# Minibinder variants against Cse2

The target was the CRISPR-associated protein Cse2 from Marichromatium.

Target sequence: MAKDTQSQDDDQMQEFRDLHARHAALPNGLQAELRRVDHPDTLRDCAGLYRLFPGVRPTDQQLRQAFLLPWCKEVESAQPLAQRCAEHIHERRIIQMARDTAPQDLIAFRRLLIHLHSQAPVGWLEVARLAQFWSDRCKRRFVEDFYLNLYSLDQGDAA

Starting binder sequence: GEEEEEEEEEREERRYKKISEIYSLIDKIYSRAKEKGLSDEEVKELIRFGDGGYDEEDELYKLGDEELEEYYEFLEKVLKRLEQ

Modelled complex:
Amino acid sequence: MAKDTQSQDDDQMQEFRDLHARHAALPNGLQAELRRVDHPDTLRDCAGLYRLFPGVRPTDQQLRQAFLLPWCKEVESAQPLAQRCAEHIHERRIIQMARDTAPQDLIAFRRLLIHLHSQAPVGWLEVARLAQFWSDRCKRRFVEDFYLNLYSLDQGDAA
Amino acid sequence: GEEEEEEEEEREERRYKKISEIYSLIDKIYSRAKEKGLSDEEVKELIRFGDGGYDEEDELYKLGDEELEEYYEFLEKVLKRLEQ
Repeated sequence: MAKDTQSQDDDQMQEFRDLHARHAALPNGLQAELRRVDHPDTLRDCAGLYRLFPGVRPTDQQLRQAFLLPWCKEVESAQPLAQRCAEHIHERRIIQMARDTAPQDLIAFRRLLIHLHSQAPVGWLEVARLAQFWSDRCKRRFVEDFYLNLYSLDQGDAA
Repeated sequence: GEEEEEEEEEREERRYKKISEIYSLIDKIYSRAKEKGLSDEEVKELIRFGDGGYDEEDELYKLGDEELEEYYEFLEKVLKRLEQ
């Protein structure tokens, strides 16, 4: 019998939460190693990756998740990532990230998370979903959400 | 030991805070330069740093702590000139 959509979404969210918890439980040295990689492919050389995904060869989706995960302090955030970016990050960086091809697009996206890390807490569940479904369509929607938030800030300033 | 790991972790956090501050400063420079009529390409040249010609995002992970401080100070001077 096929699972319904709600049950499948709940299972997936729990997997993302479990991954966040496994990362937080890593020894500090392994967490630092994961933060210092500058390309998703070099994660395959990190011992921490195999503790995040025990017993499997990590997929490309899982590599993307591990690449972004160290920069997401919170499991959930009250505000969408696109709103955080609109509040703190210049639009040119959003546009450049969207124009980049793989893997430069993901590398640029990670830089946005790093930028926000000290200024606005980033929620993991949203980022994990973006990493799982990372695509040109995903990036286009993110750009749209960014500008909707940016225009809302401008209208608020005018008021 | 554990004390050495905590000191390294604190150093890493200070390092990433500095990187975040550099990104924010570069964003300010782009905003101010746009007000002055400079193109994005012109600004990219203004913020290039070091022997390798680092720009804002390709090289920050490779800089040591002293180089990050020097880059930050360099960018402050760029911004100050644009605010004149």

Nothing was tested experimentally, so all structures and effects on binding described here are computed predictions.

## 1. Glu57Pro + Lys62Asn

In the starting design, the first reference, binder Glu57 on helix 3 formed a salt bridge with target Arg93, while Lys62 grazed target Asp38. The variant was a far poorer predicted binder and was dropped. It could not be placed reliably on the target, perhaps because proline removed the charge and strained the helix.

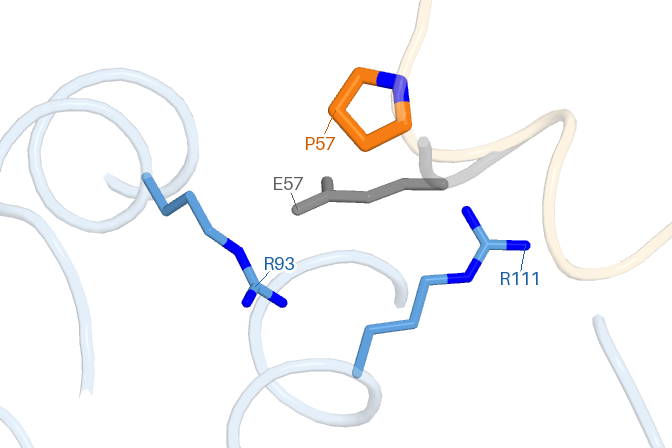
Glu57Pro beside target Arg93 and Arg111, with the old side chain in gray, the new one in orange and target residues in blue. These views use one predicted model apiece and draw its polar contacts as dashes; the text follows the consensus of the predictions, so the two can differ.

## 2. Ser24Gln + Glu57Tyr

Binder Ser24, on helix 1, hydrogen-bonded to target His115 and Gln119, and Glu57 paired with target Arg93. Replacing both was predicted to impair binding severely, so the reference stayed. No dependable binding geometry emerged. Glutamine may have been too long for serine's hydrogen bonds, and tyrosine lacked glutamate's charge.

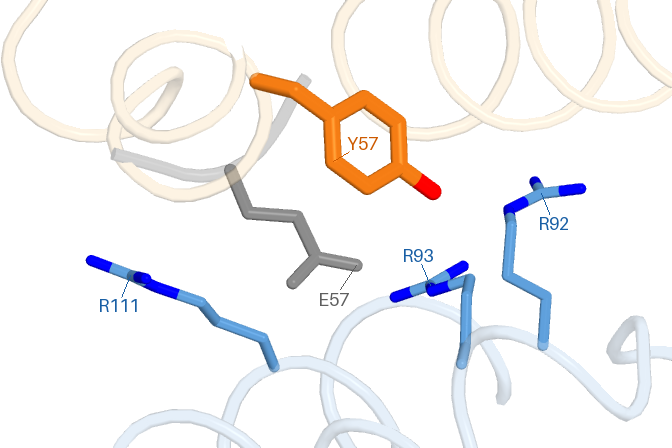
Glu57Tyr with target Arg92, Arg93 and Arg111.

## 3. Ser20Pro + Ile26Lys

On binder helix 1, Ser20 lay against target His115 and hydrogen-bonded to its backbone, while Ile26 brushed target Arg92. This much poorer predicted binder was discarded. Its placement was uncertain, plausibly because proline, which lacks a backbone NH, disrupted the main contact helix.

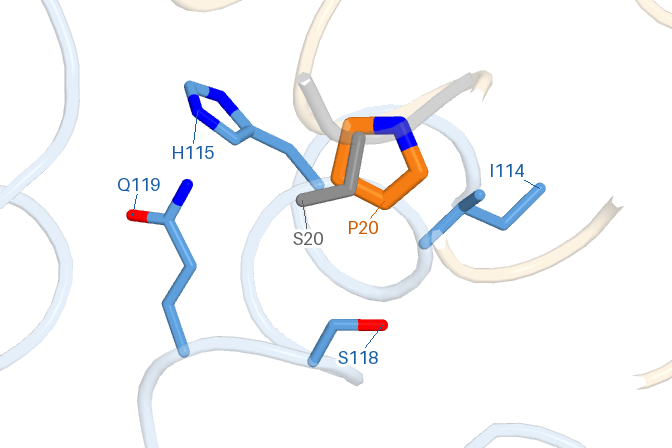
Ser20Pro, overlaid on the reference's pose, with target Ile114, His115, Ser118 and Gln119.

## 4. Glu12Asp + Ser31Thr

Both helix 1 residues made only marginal contact, Glu12 with target Arg35 and Arg36, and Ser31 with target His90. The changes were predicted to improve binding, and the variant became the reference.

Asp12 formed salt bridges with both arginines, while Thr31 remained peripheral. The shorter acid probably positioned its charge better, outweighing the loss of binder Glu57's salt bridge to target Arg93, though neither change was tried alone.

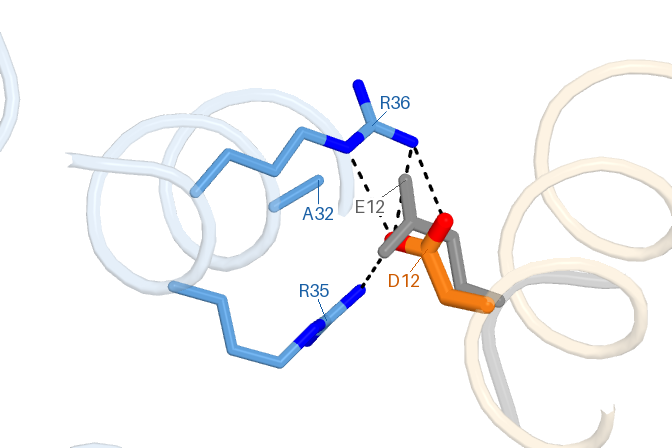
Glu12Asp with target Ala32, Arg35 and Arg36.

## 5. Ser20Ala + Tyr61Met

Binder Ser20 hydrogen-bonded to the backbone of target His115, and Tyr61 on helix 3 rested against target Arg111 and Ile114. The result was a better predicted binder, and both changes were kept.

Ala20 stayed against His115 without the hydrogen bond, and Met61 contacted Ile114. Alanine's preference for helices or methionine's flexibility may have helped, but the contacts alone did not explain the gain.

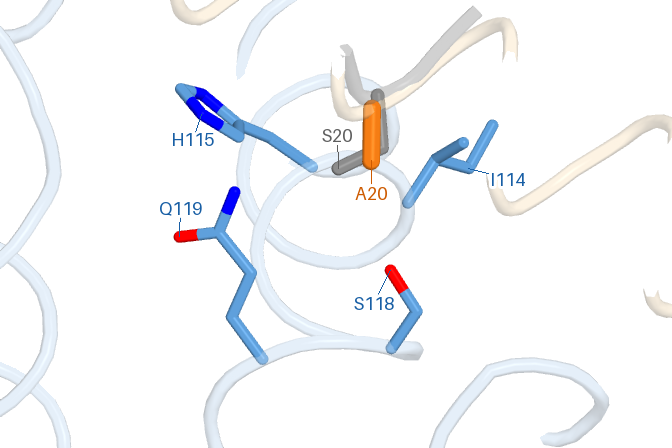
Ser20Ala with target Ile114, His115, Ser118 and Gln119.

## 6. Tyr23Phe + Lys34Glu

On helix 1, Tyr23 nestled among target Arg93, Arg111 and His115, while Lys34 scarcely reached target Glu91. This pair was predicted to improve binding and was carried forward.

Phe23 kept the same neighbors, suggesting that the hydroxyl was dispensable, and Glu34 hydrogen-bonded to target His90. Elsewhere, binder Glu8 gained contact with target Arg36 and Glu57 with target Arg111, while Met61 left target Ile114. Either change could have supplied the benefit.

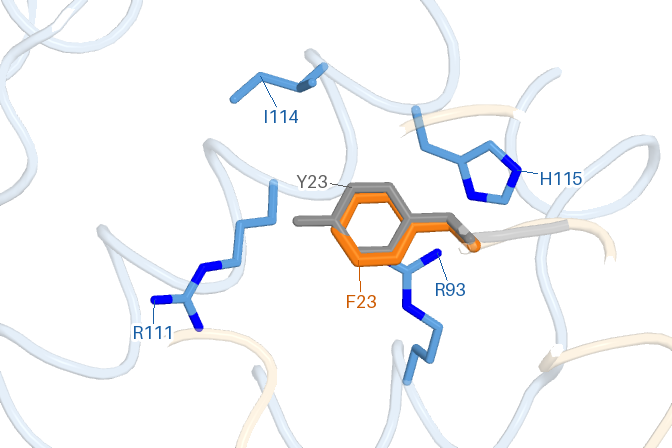
Tyr23Phe with target Arg93, Arg111, Ile114 and His115.

## 7. Glu21Gln + Asp40Leu + Leu60Ile

Binder Glu21, Asp40 and Leu60, on helices 1, 2 and 3 respectively, had no lasting contact with the target. A better predicted binder resulted and took over as the reference. The new side chains also stayed off the target, so the contacts offered no explanation, although an effect on the binder's own fold was possible.

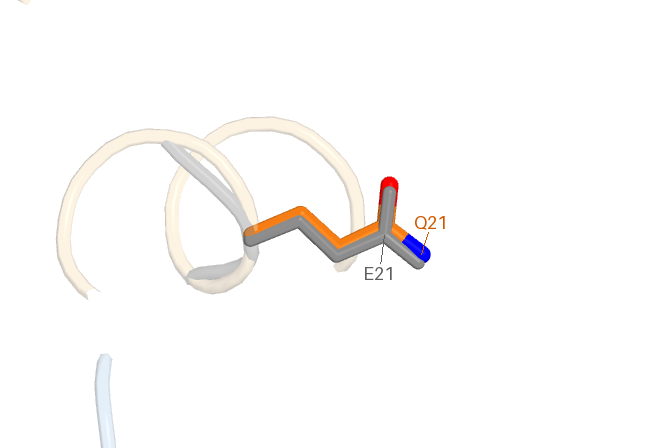
Glu21Gln, with no target residue near enough to draw.

## 8. Glu5Gly + Ile47Leu + Asp51Met

Binder Glu5 on helix 1 leaned on target Asn28, whereas Ile47 on helix 2 and Asp51 in a loop made no consistent contact. Together the changes were predicted to impair binding and were not kept. Gly5 hardly reached Asn28, and glycine may also have loosened the helix.

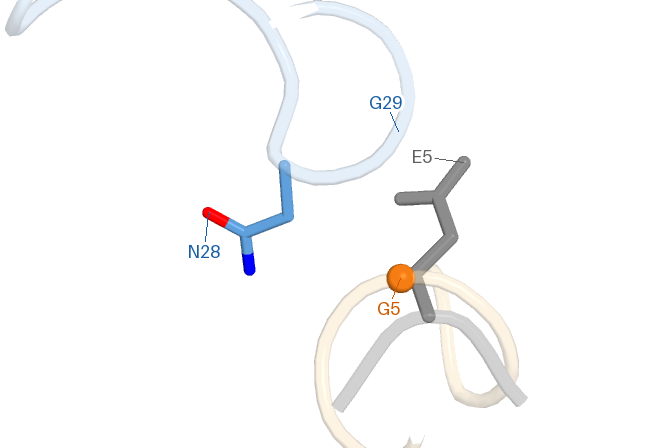
Glu5Gly with target Asn28 and Gly29.

## 9. Phe23Arg + Tyr30Phe

Binder Phe23 sat against target Arg93, Arg111 and His115, and Tyr30, further along helix 1, against target His90 and Arg92. The variant was rejected as a far poorer predicted binder. It had no reliable docked position, and repulsion between the new arginine and the target's arginines was a likely cause.

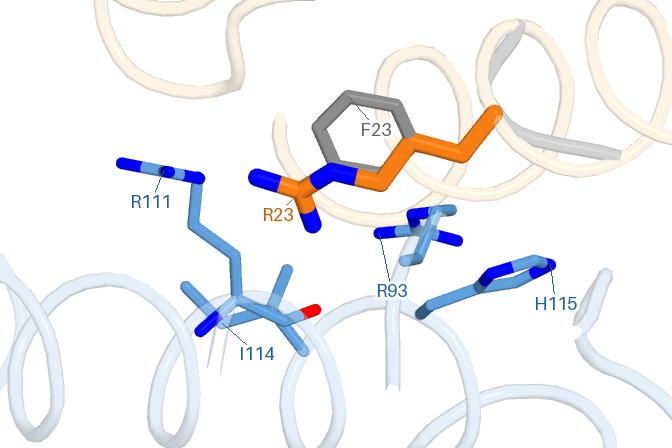
Phe23Arg, overlaid on the reference's pose, with target Arg93, Arg111, Ile114 and His115.

## 10. Glu3Phe + Ile47Leu

Neither Glu3 on helix 1 nor Ile47 on helix 2 engaged the target steadily. Predicted binding was essentially unchanged, and the reference stood. The replacements made no stable contacts either, and the result hinted that Ile47Leu had not been the main problem in variant 8.

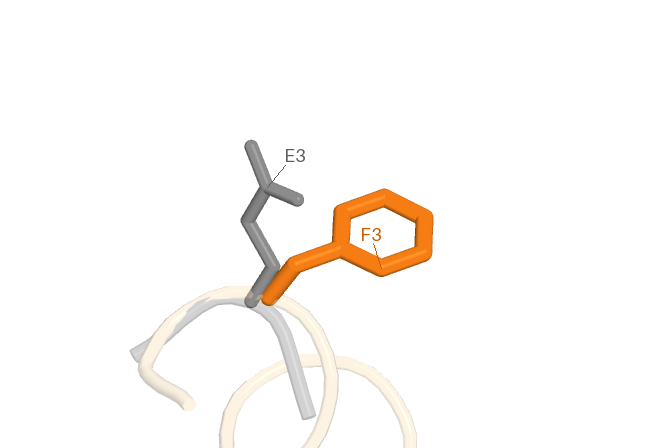
Glu3Phe, with no target residue within drawing range.

## 11. Glu57Gln + Met61Arg

In the reference, binder Glu57 now formed salt bridges with target Arg93 and Arg111, and Met61 touched that same Arg111. The changes were predicted to impair binding greatly and were dropped. No trustworthy complex was obtained, probably because an acid was lost and a positive charge added beside the target's arginines.

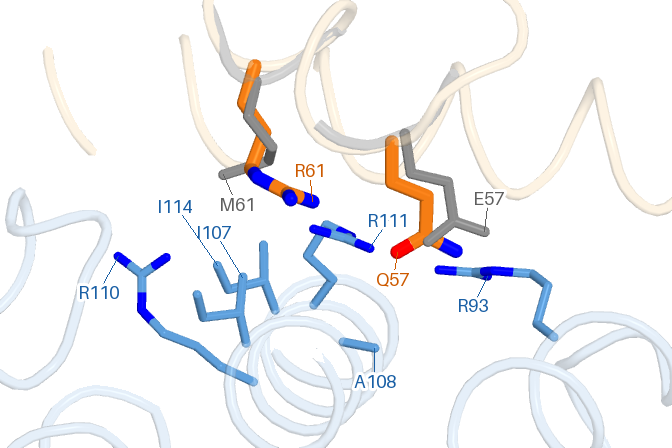
Glu57Gln + Met61Arg, overlaid on the reference's pose, with target residues including Arg93, Arg110, Arg111 and Ile114.

## 12. Gly1Ser + Lys44Ala

Gly1 at the binder's N terminus and Lys44 on helix 2 had no regular partner on the target. The variant was a comparable predicted binder and was not adopted. Ser1 and Ala44 also lay outside the interface, which presumably made them neutral.

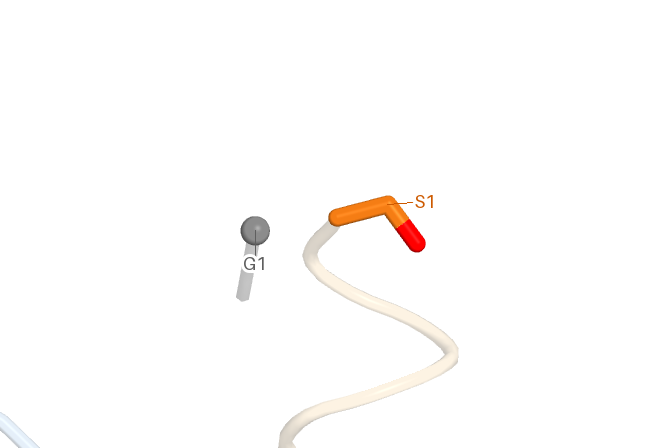
Gly1Ser, with no target residue close enough to show.

## 13. Tyr71Val + Phe74Gln

These aromatic residues on binder helix 4 made no sustained target contact. Replacing them left predicted binding about the same, and the reference was retained. Val71 and Gln74 gained no partners, consistent with this helix playing little part in recognition.

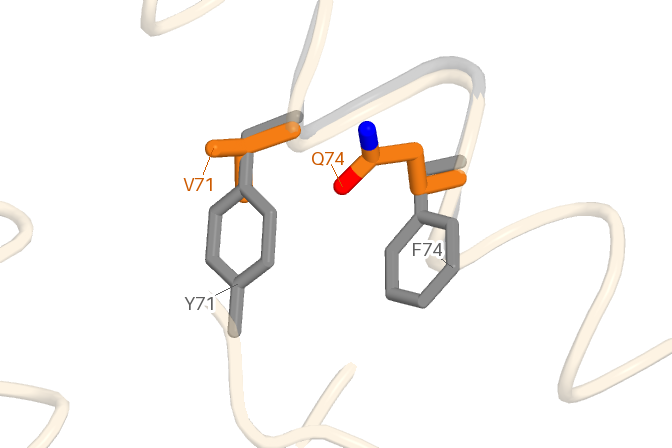
Tyr71Val + Phe74Gln, with no target residue near enough to appear.

## 14. Glu57Ile + Met61Phe

Binder Glu57 bridged target Arg93 and Arg111, with Met61 also against the latter. The hydrophobic pair gave a much poorer predicted binder and was set aside. Ile57 still touched Arg111, and Phe61 reached target Arg111 and Ile114, but the salt bridges were gone. Nonpolar contact apparently could not replace charge pairing.

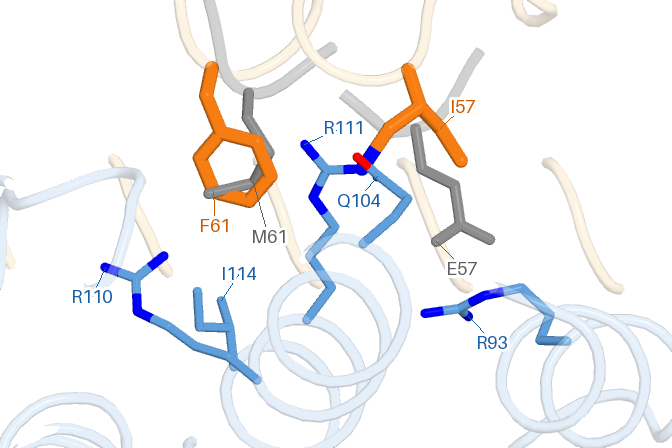
Glu57Ile + Met61Phe with target residues including Arg93, Arg111 and Ile114.

## 15. Asp27Lys + Tyr30Phe

Binder Asp27 on helix 1 hydrogen-bonded to the backbone of target His90 and formed salt bridges with target Arg92 and Arg93. Binder Tyr30 lay against the same His90 and Arg92. The changes were predicted to impair binding sharply, and the reference stayed.

The variant's position could not be established. Charge reversal beside the arginines was the likeliest cause, although Tyr30Phe, shared with variant 9, was never tried alone.

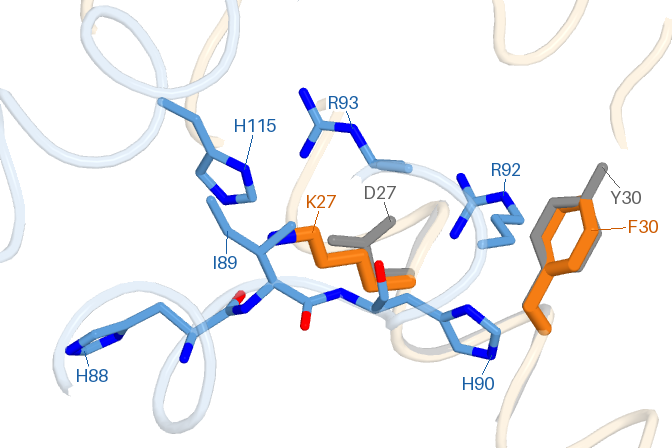
Asp27Lys + Tyr30Phe, overlaid on the reference's pose, with target residues including His90, Arg92 and Arg93.

## 16. Glu8Asp + Tyr30His

On helix 1, Glu8 formed a salt bridge with target Arg36, and Tyr30 contacted target His90 and Arg92. Predicted binding stayed about level, so neither change was kept. Asp8 only skimmed target Arg35 and Arg36, while His30 retained tyrosine's neighbors and added a hydrogen bond to Arg92. The loss and gain may have offset each other.

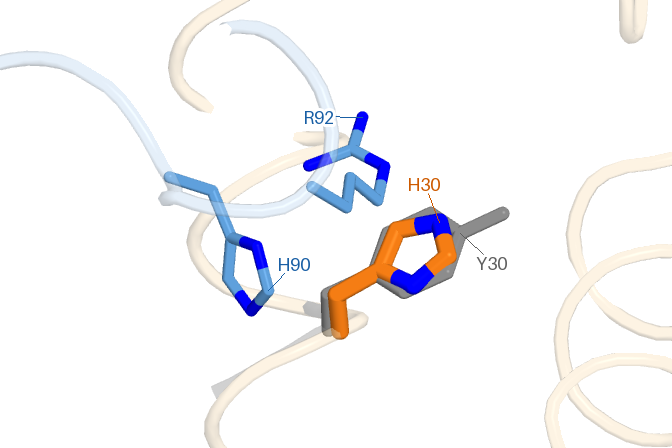
Tyr30His with target His90 and Arg92.

## 17. Ala20Val + Phe23Tyr

Binder Ala20 and Phe23 both rested on target His115, and Phe23 also met target Arg93 and Arg111. The variant was a far poorer predicted binder and did not replace the reference.

Val20 added contact with target Ile114, but Tyr23 lost Arg111, and binder Asp12 lost its salt bridge to target Arg35. Since earlier references had accommodated Tyr23, the bulkier, branched valine may have displaced the helix.

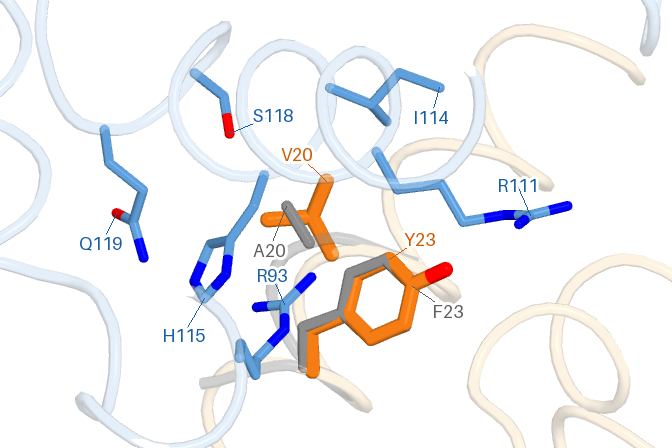
Ala20Val + Phe23Tyr with target residues including Arg93, Arg111, Ile114 and His115.

## The final design and what the predictions favored

Variant 7 was the best overall and a far better predicted binder than the start. It carried Glu12Asp + Ser20Ala + Glu21Gln + Tyr23Phe + Ser31Thr + Lys34Glu + Asp40Leu + Leu60Ile + Tyr61Met.

Final sequence: GEEEEEEEEERDERRYKKIAQIFSLIDKIYTRAEEKGLSLEEVKELIRFGDGGYDEEDEIMKLGDEELEEYYEFLEKVLKRLEQ

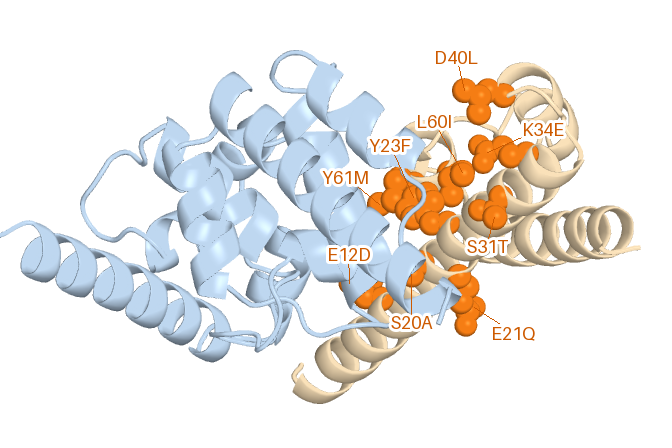
The final complex, with the target pale blue, the binder pale orange and side chains that differ from the start as orange spheres.

Changes always came in groups, so individual preferences were inferred. Above all, the predictions favored binder acids facing target arginines: Glu8 at Arg36, Asp12 at Arg35 and Arg36, Asp27 at Arg92 and Arg93, and Glu57 at Arg93 and Arg111.

Around target His115, they favored a small residue at binder position 20, an aromatic ring at 23 and a small hydrogen-bonding side chain at 24, here Ala, Phe and Ser. Near target His90, they suited a polar ring (Tyr or His) at binder position 30 and Glu at 34, while Met at 61 fitted beside target Arg111.

They disfavored variants with positive charge at binder positions 23, 27 or 61, proline or valine at 20, or any of the uncharged replacements tried for Glu57.